Scientist: What is the target?

Colleague: An AAA family ATPase from Oxalobacter aliiformigenes, or possibly one domain of it. The site spans several helices and loops.

Scientist: Here is the target sequence: MSTNYLPVILSGGPGSGKTTLLNELARRGYACVAEAAREIIREQIATQGDALPWKNRRRYTAIMLKRTIADFDRYREQGGLFFFDRGIPDTLAYARLIRLYLDKHSRHEALARRYVPTVFLLPPWKSIYTKDTERRQNFTMAVRTFCIMDKTYRELGYRIIVLPKDDPAGRADRLLQWIRE

The starting minibinder, of 66 residues, is: MTEEKIQQLLAFIGNNLDEYPETADFLYDMYESGEITDEQLLRLLKEILKASGVDYDDFDFDDDEQ

Predicted starting complex, target first:
Amino acid sequence: MSTNYLPVILSGGPGSGKTTLLNELARRGYACVAEAAREIIREQIATQGDALPWKNRRRYTAIMLKRTIADFDRYREQGGLFFFDRGIPDTLAYARLIRLYLDKHSRHEALARRYVPTVFLLPPWKSIYTKDTERRQNFTMAVRTFCIMDKTYRELGYRIIVLPKDDPAGRADRLLQWIRE
Amino acid sequence: MTEEKIQQLLAFIGNNLDEYPETADFLYDMYESGEITDEQLLRLLKEILKASGVDYDDFDFDDDEQ
């Protein structure tokens, strides 16, 4: 059993460069863990299930929480450094948004899994959103989402490091420097 | 024709709905990869519209004559 499990969360919305950063980290040989959402949606479509965000969002969220916890545990057994494309806190934030009640045991199980205490949050890029009125409204929503993410992580006891806009190599360098201390 | 309607629905979802744009983009990726058909994609996008209070039958497509 490894005692050096380092599960690092990267979080951010569309237009933040998160996918490009994760691809760069993977290119450098780091292990990256995809968000469970796509796998769940693919499974539900293939089995004609209703646990989809637009159909039964409560069941979708419950499955997401279980899968996200399972992913955390699976990679803990392997040990080492993992970059997670969002994590349990993002699912807890969504559960709260849709008013999904979590019993005491489920809440305890979710909160007991602690990622590396510093979360890396990627802000939306203003230049993507400033070209017209419709895009300016989308940027306002993206900023609001970023603030909600920041608040959620802080309420759960995480420190937030905002990764400023940069090319993917520069962002990866900055991130890895933080992890080395 | 069907592809044109799909693109207009994707644009509408991306511009007007808060929750579903990333999901709609993923569904389109599944279609592009061959995992689902255009009929399945159109059905799924109709479901998203319905969940958002938008009636697909009332949706005004720009290029009906094309």

How do they meet?

Colleague: The binder's second and third helices lie against the target's Trp54 and its helix bearing Arg38, Ile41, Arg42 and Ile45. A binder loop reaches the target's Arg57. All structures and outcomes here are predictions, with no measured affinities behind them.

Scientist: What does Thr37→Ser in the binder do?

Colleague: The modelled interaction is essentially unchanged. Neither side chain makes lasting contact with the target from this loop, so the starting design remains the parent, the best so far, on which each variant is built.

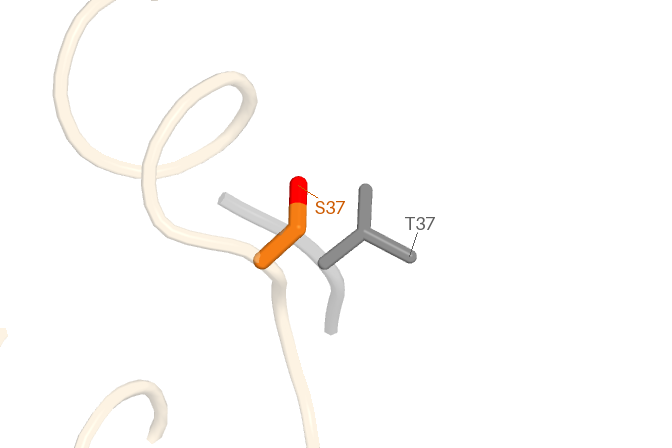
Thr37→Ser, with no target residue near enough to draw; close-ups show old side chains in gray, new ones in orange and target residues in blue. Throughout, dashed lines are the polar contacts of just the one model drawn; the text follows the consensus of the predictions, so the two can differ.

Scientist: And Asp18→Tyr?

Colleague: The modelled interaction gets stronger. The loop aspartate only grazes the target's Met141, whereas tyrosine rests against Pro14, Met141, Ala142 and Thr145. A broad ring probably suits this largely nonpolar patch better than a short, charged group. This variant becomes the parent.

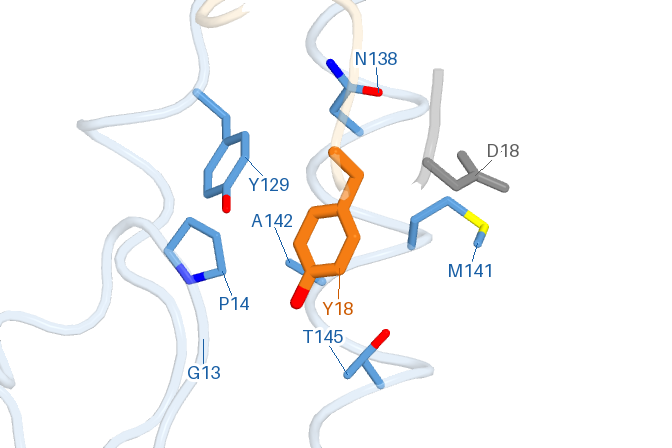
Asp18→Tyr beside target Pro14, Met141, Ala142 and Thr145.

Scientist: What about Glu22→Asp, in the second helix?

Colleague: It makes little predicted difference. Glutamate lies against the target's Pro14 and forms a salt bridge with Arg86, while the shorter aspartate merely brushes Arg38. Binder Asn15 also loses a backbone hydrogen bond to target Asn138. These contacts seem dispensable here, though the parent keeps Glu22.

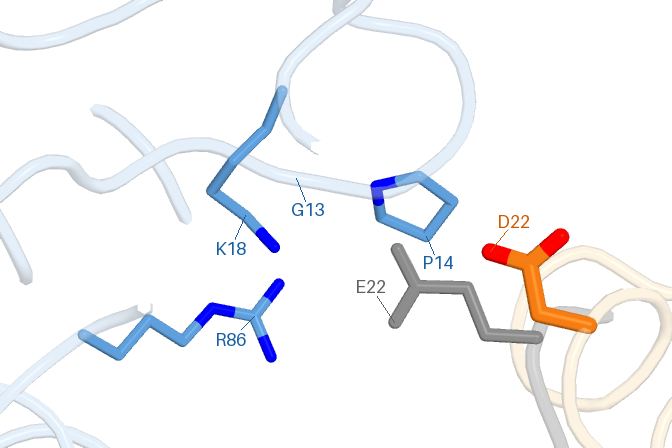
Glu22→Asp near target Pro14, Lys18 and Arg86.

Scientist: And Glu22→Pro?

Colleague: Again the modelled interaction holds level. Proline makes no lasting contact, and the binder shifts. Its Glu19 lets go of the target's Arg57 and Tyr94, while its Tyr20 leaves Pro53 for Arg86 and Tyr94. The gains may offset the losses, and the parent stands.

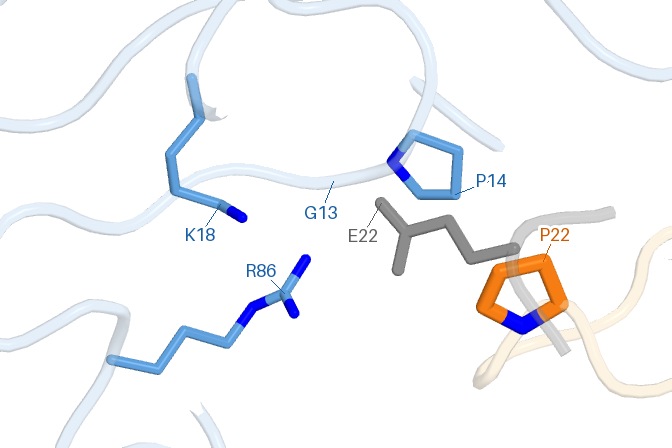
Glu22→Pro near target Pro14, Lys18 and Arg86.

Scientist: How does Met30→Tyr fare, farther along that helix?

Colleague: It weakens the modelled interaction and is dropped. Tyrosine keeps methionine's contacts with the target's Arg42 and Ile45 and adds Arg38, including a backbone hydrogen bond. However, binder Phe26 and Glu35 stop packing against Arg42, and binder Glu19 loses its hydrogen bond to target Tyr94. Accommodating the tyrosine may cost more than it brings.

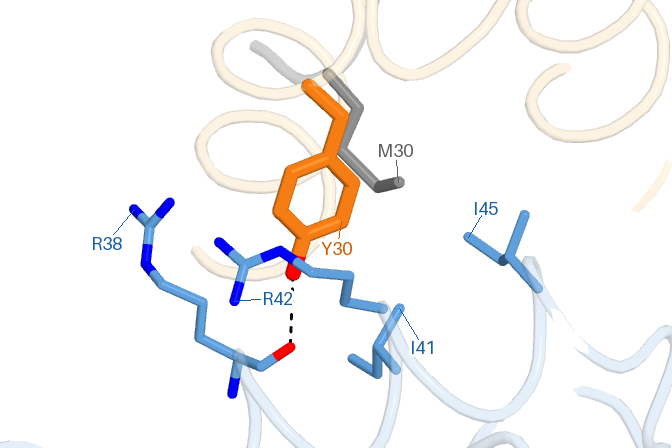
Met30→Tyr with target Arg38, Ile41, Arg42 and Ile45.

Scientist: What happens with Asn15→Trp, in the first helix?

Colleague: The modelled interaction gets weaker. Tryptophan lies against the target's Glu134 and Arg135 but gives up asparagine's hydrogen bond to Arg135. This charged surface may prefer a small polar partner, and Asn15 stays.

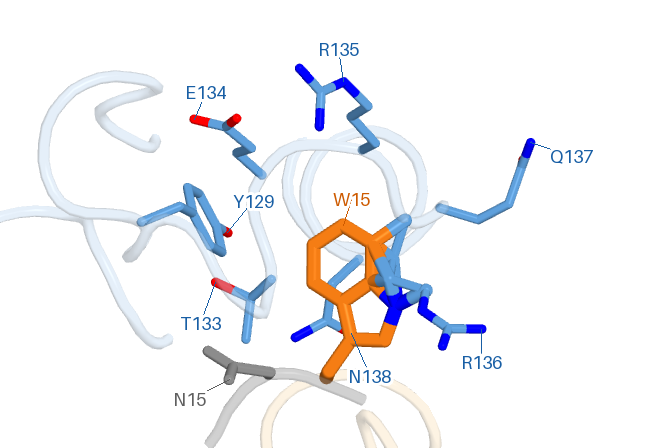
Asn15→Trp beside target Glu134, Arg135 and Asn138.

Scientist: And Phe26→Tyr?

Colleague: The prediction hardly moves, so the parent is retained. This second-helix ring still touches the target's Arg38 and Ile41, trading Arg42 for Ala37. Binder Tyr20 loses its hydrogen bond to target Arg57, and the exchange looks roughly even.

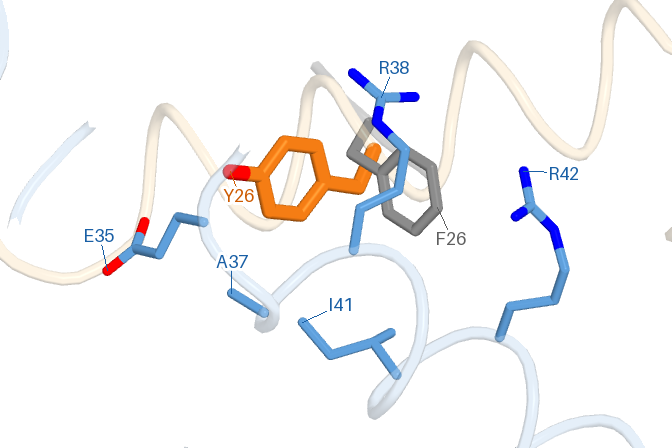
Phe26→Tyr with target Ala37, Arg38, Ile41 and Arg42.

Scientist: What about Leu17→Val + Glu19→Asp, both in the loop?

Colleague: Together they weaken the modelled interaction, and neither is kept. Position 17 only skims the target's Asn138 either way. Aspartate, probably too short, loses glutamate's salt bridge to Arg57 and hydrogen bond to Tyr94, and binder Tyr20's bond to Arg57 goes too. That points to position 19, although the mutations aren't separated.

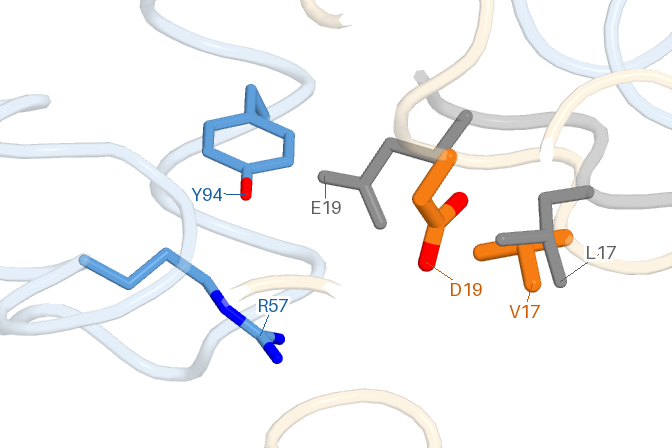
Leu17→Val + Glu19→Asp, with target Arg57 and Tyr94.

Scientist: Next door, what does Tyr20→Leu do?

Colleague: Predicted binding is weaker. Tyrosine covers the target's Pro53 and Trp54 and hydrogen-bonds to Arg57, but leucine holds only Pro53. Binder Glu19 also loses its bond to target Tyr94. A branched side chain seems a poor substitute for the flat ring, which stays.

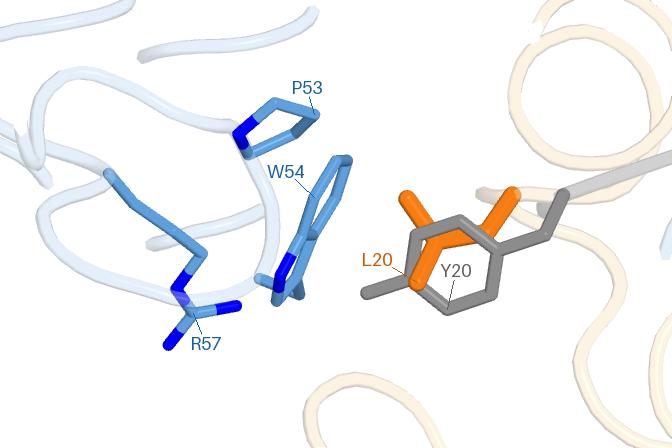
Tyr20→Leu beside target Pro53, Trp54 and Arg57.

Scientist: And Glu19→Trp + Met30→Tyr?

Colleague: The modelled interaction gets much weaker, so both are discarded. Tryptophan swaps the salt bridge for packing against the target's Pro53, Trp54, Arg57 and Tyr94. The binder shifts, its Tyr20 leaves Trp54 and Arg57, and its Tyr30 touches only Arg42. Met30→Tyr is already unfavorable alone, but the larger drop suggests that tryptophan adds to the harm, perhaps by displacing Tyr20.

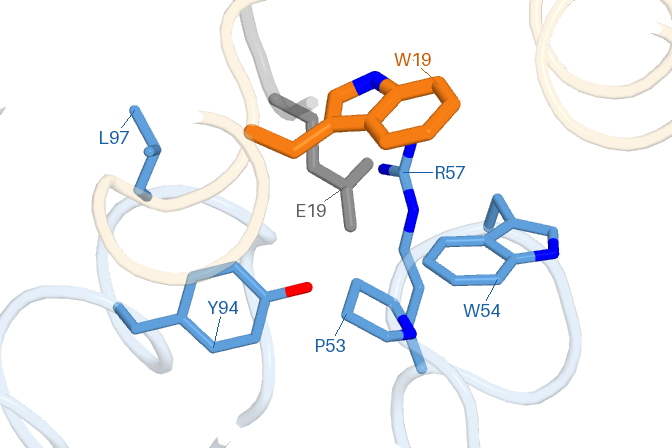
Glu19→Trp near target Pro53, Trp54, Arg57 and Tyr94, with the old binder laid onto the new pose.

Scientist: How about Met30→Phe + Tyr31→Trp?

Colleague: This pair strengthens the modelled interaction and becomes the parent. Phenylalanine keeps the target's Arg42 and Ile45 and adds Arg38 and Ile41, while position 31 stays off the target. Elsewhere, binder Glu22 gains a salt bridge to target Lys18, and binder Tyr20 loses its bond to Arg57. A ring without tyrosine's hydroxyl may sit better among isoleucines and arginine stems, but neither mutation can be credited alone.

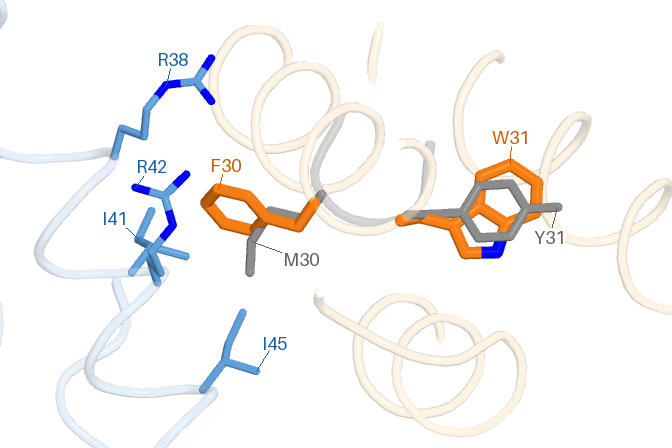
Met30→Phe + Tyr31→Trp, with target Arg38, Ile41, Arg42 and Ile45.

Scientist: What does Tyr20→Met do to that parent?

Colleague: The modelled interaction weakens sharply. Methionine keeps the target's Trp54 but loses Pro53. Since this parent already lacks Tyr20's hydrogen bond to Arg57, the ring's shape and rigidity probably matter in themselves, which fits the leucine variant too. Tyr20 is kept.

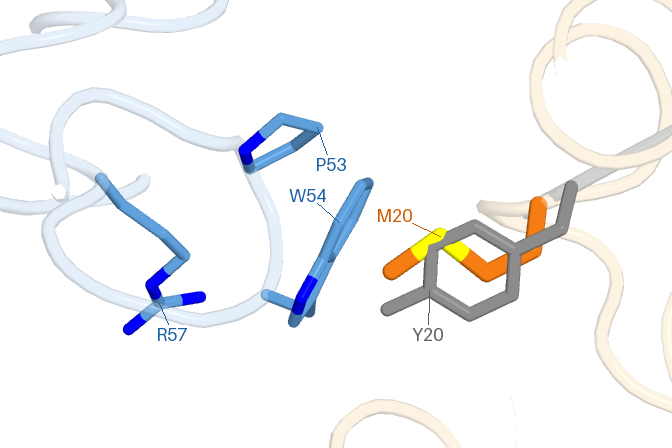
Tyr20→Met beside target Pro53, Trp54 and Arg57.

Scientist: And Ile48→Val, in the third helix?

Colleague: The result is a weaker modelled interaction, so Ile48 remains. Both side chains touch the target's Trp54, though the smaller valine may fit less snugly. Binder Glu22 also loses its salt bridge to target Lys18. The contacts don't settle the cause.

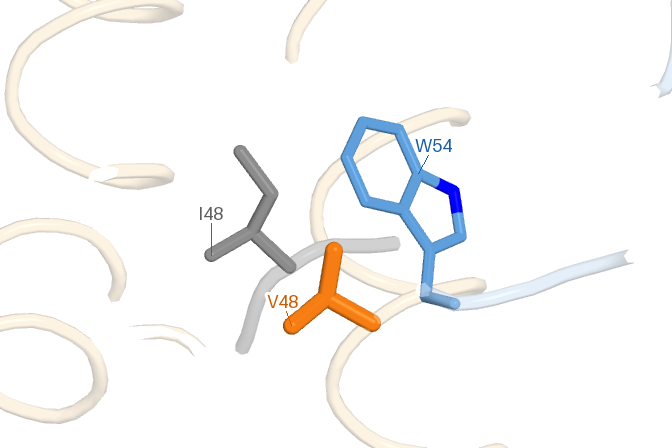
Ile48→Val against target Trp54.

Scientist: What about Phe26→Tyr on the current parent?

Colleague: Here the modelled interaction gets stronger, and the mutation is carried forward. Both rings lie against the target's Ala37, Arg38 and Ile41, so the contacts don't explain the gain. The same mutation is neutral before Phe30 and Trp31 are present, suggesting that its value depends on its neighbors.

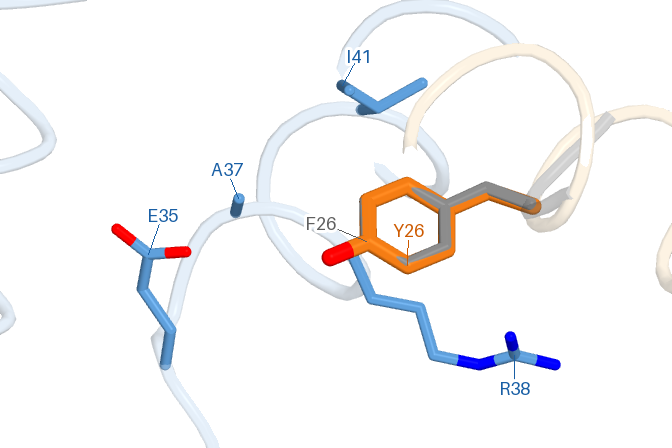
Phe26→Tyr with target Ala37, Arg38 and Ile41.

Scientist: And Glu19→Met + Ser52→Ala?

Colleague: Predicted binding weakens, and the parent stands. Methionine touches the target's Tyr94 and Leu97 but cannot form a salt bridge with Arg57. Position 52, in the third helix, makes no lasting contact either way. The lost charge pair is the likelier cause, though it isn't isolated.

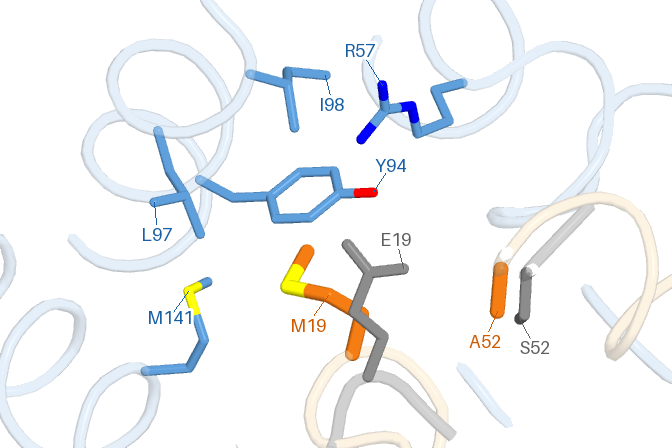
Glu19→Met + Ser52→Ala, with target Arg57, Tyr94 and Leu97.

Scientist: Which design is best overall?

Colleague: The one with Asp18→Tyr + Phe26→Tyr + Met30→Phe + Tyr31→Trp. Its modelled interaction is far stronger than the starting design's, and its interface is predicted with confidence.

Its sequence is: MTEEKIQQLLAFIGNNLYEYPETADYLYDFWESGEITDEQLLRLLKEILKASGVDYDDFDFDDDEQ

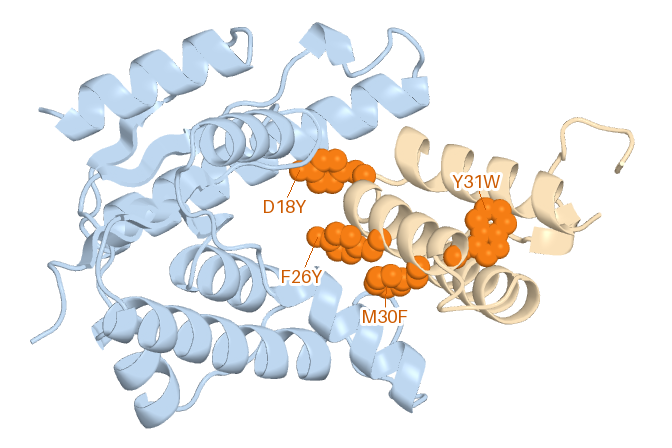
The final complex, with the target pale blue, the binder pale orange and the changed side chains as orange spheres.

Scientist: So what does this target want from a binder?

Colleague: The predictions favor aromatic rings at several sites. Binder Tyr18 covers the target's Pro14, Met141 and Ala142, while binder Tyr26 and Phe30 line the helix from Ala37 to Ile45. The target's Trp54 is surrounded by binder Tyr20, Thr23, Ile48 and Ala51.

They also favor a long acidic side chain at binder position 19, facing Arg57, and a small polar one at 15. Binder Asp29, Glu35 and Glu47 pair with the target's Arg38, Arg42 and Lys55, although no variant tests them. Binder position 22 appears tolerant despite its salt bridges.

The predictions argue against leucine or methionine at 20, valine at 48, tryptophan at 15 and tyrosine at 30. Replacing Glu19 also looks unwise, though that evidence comes only from paired mutations.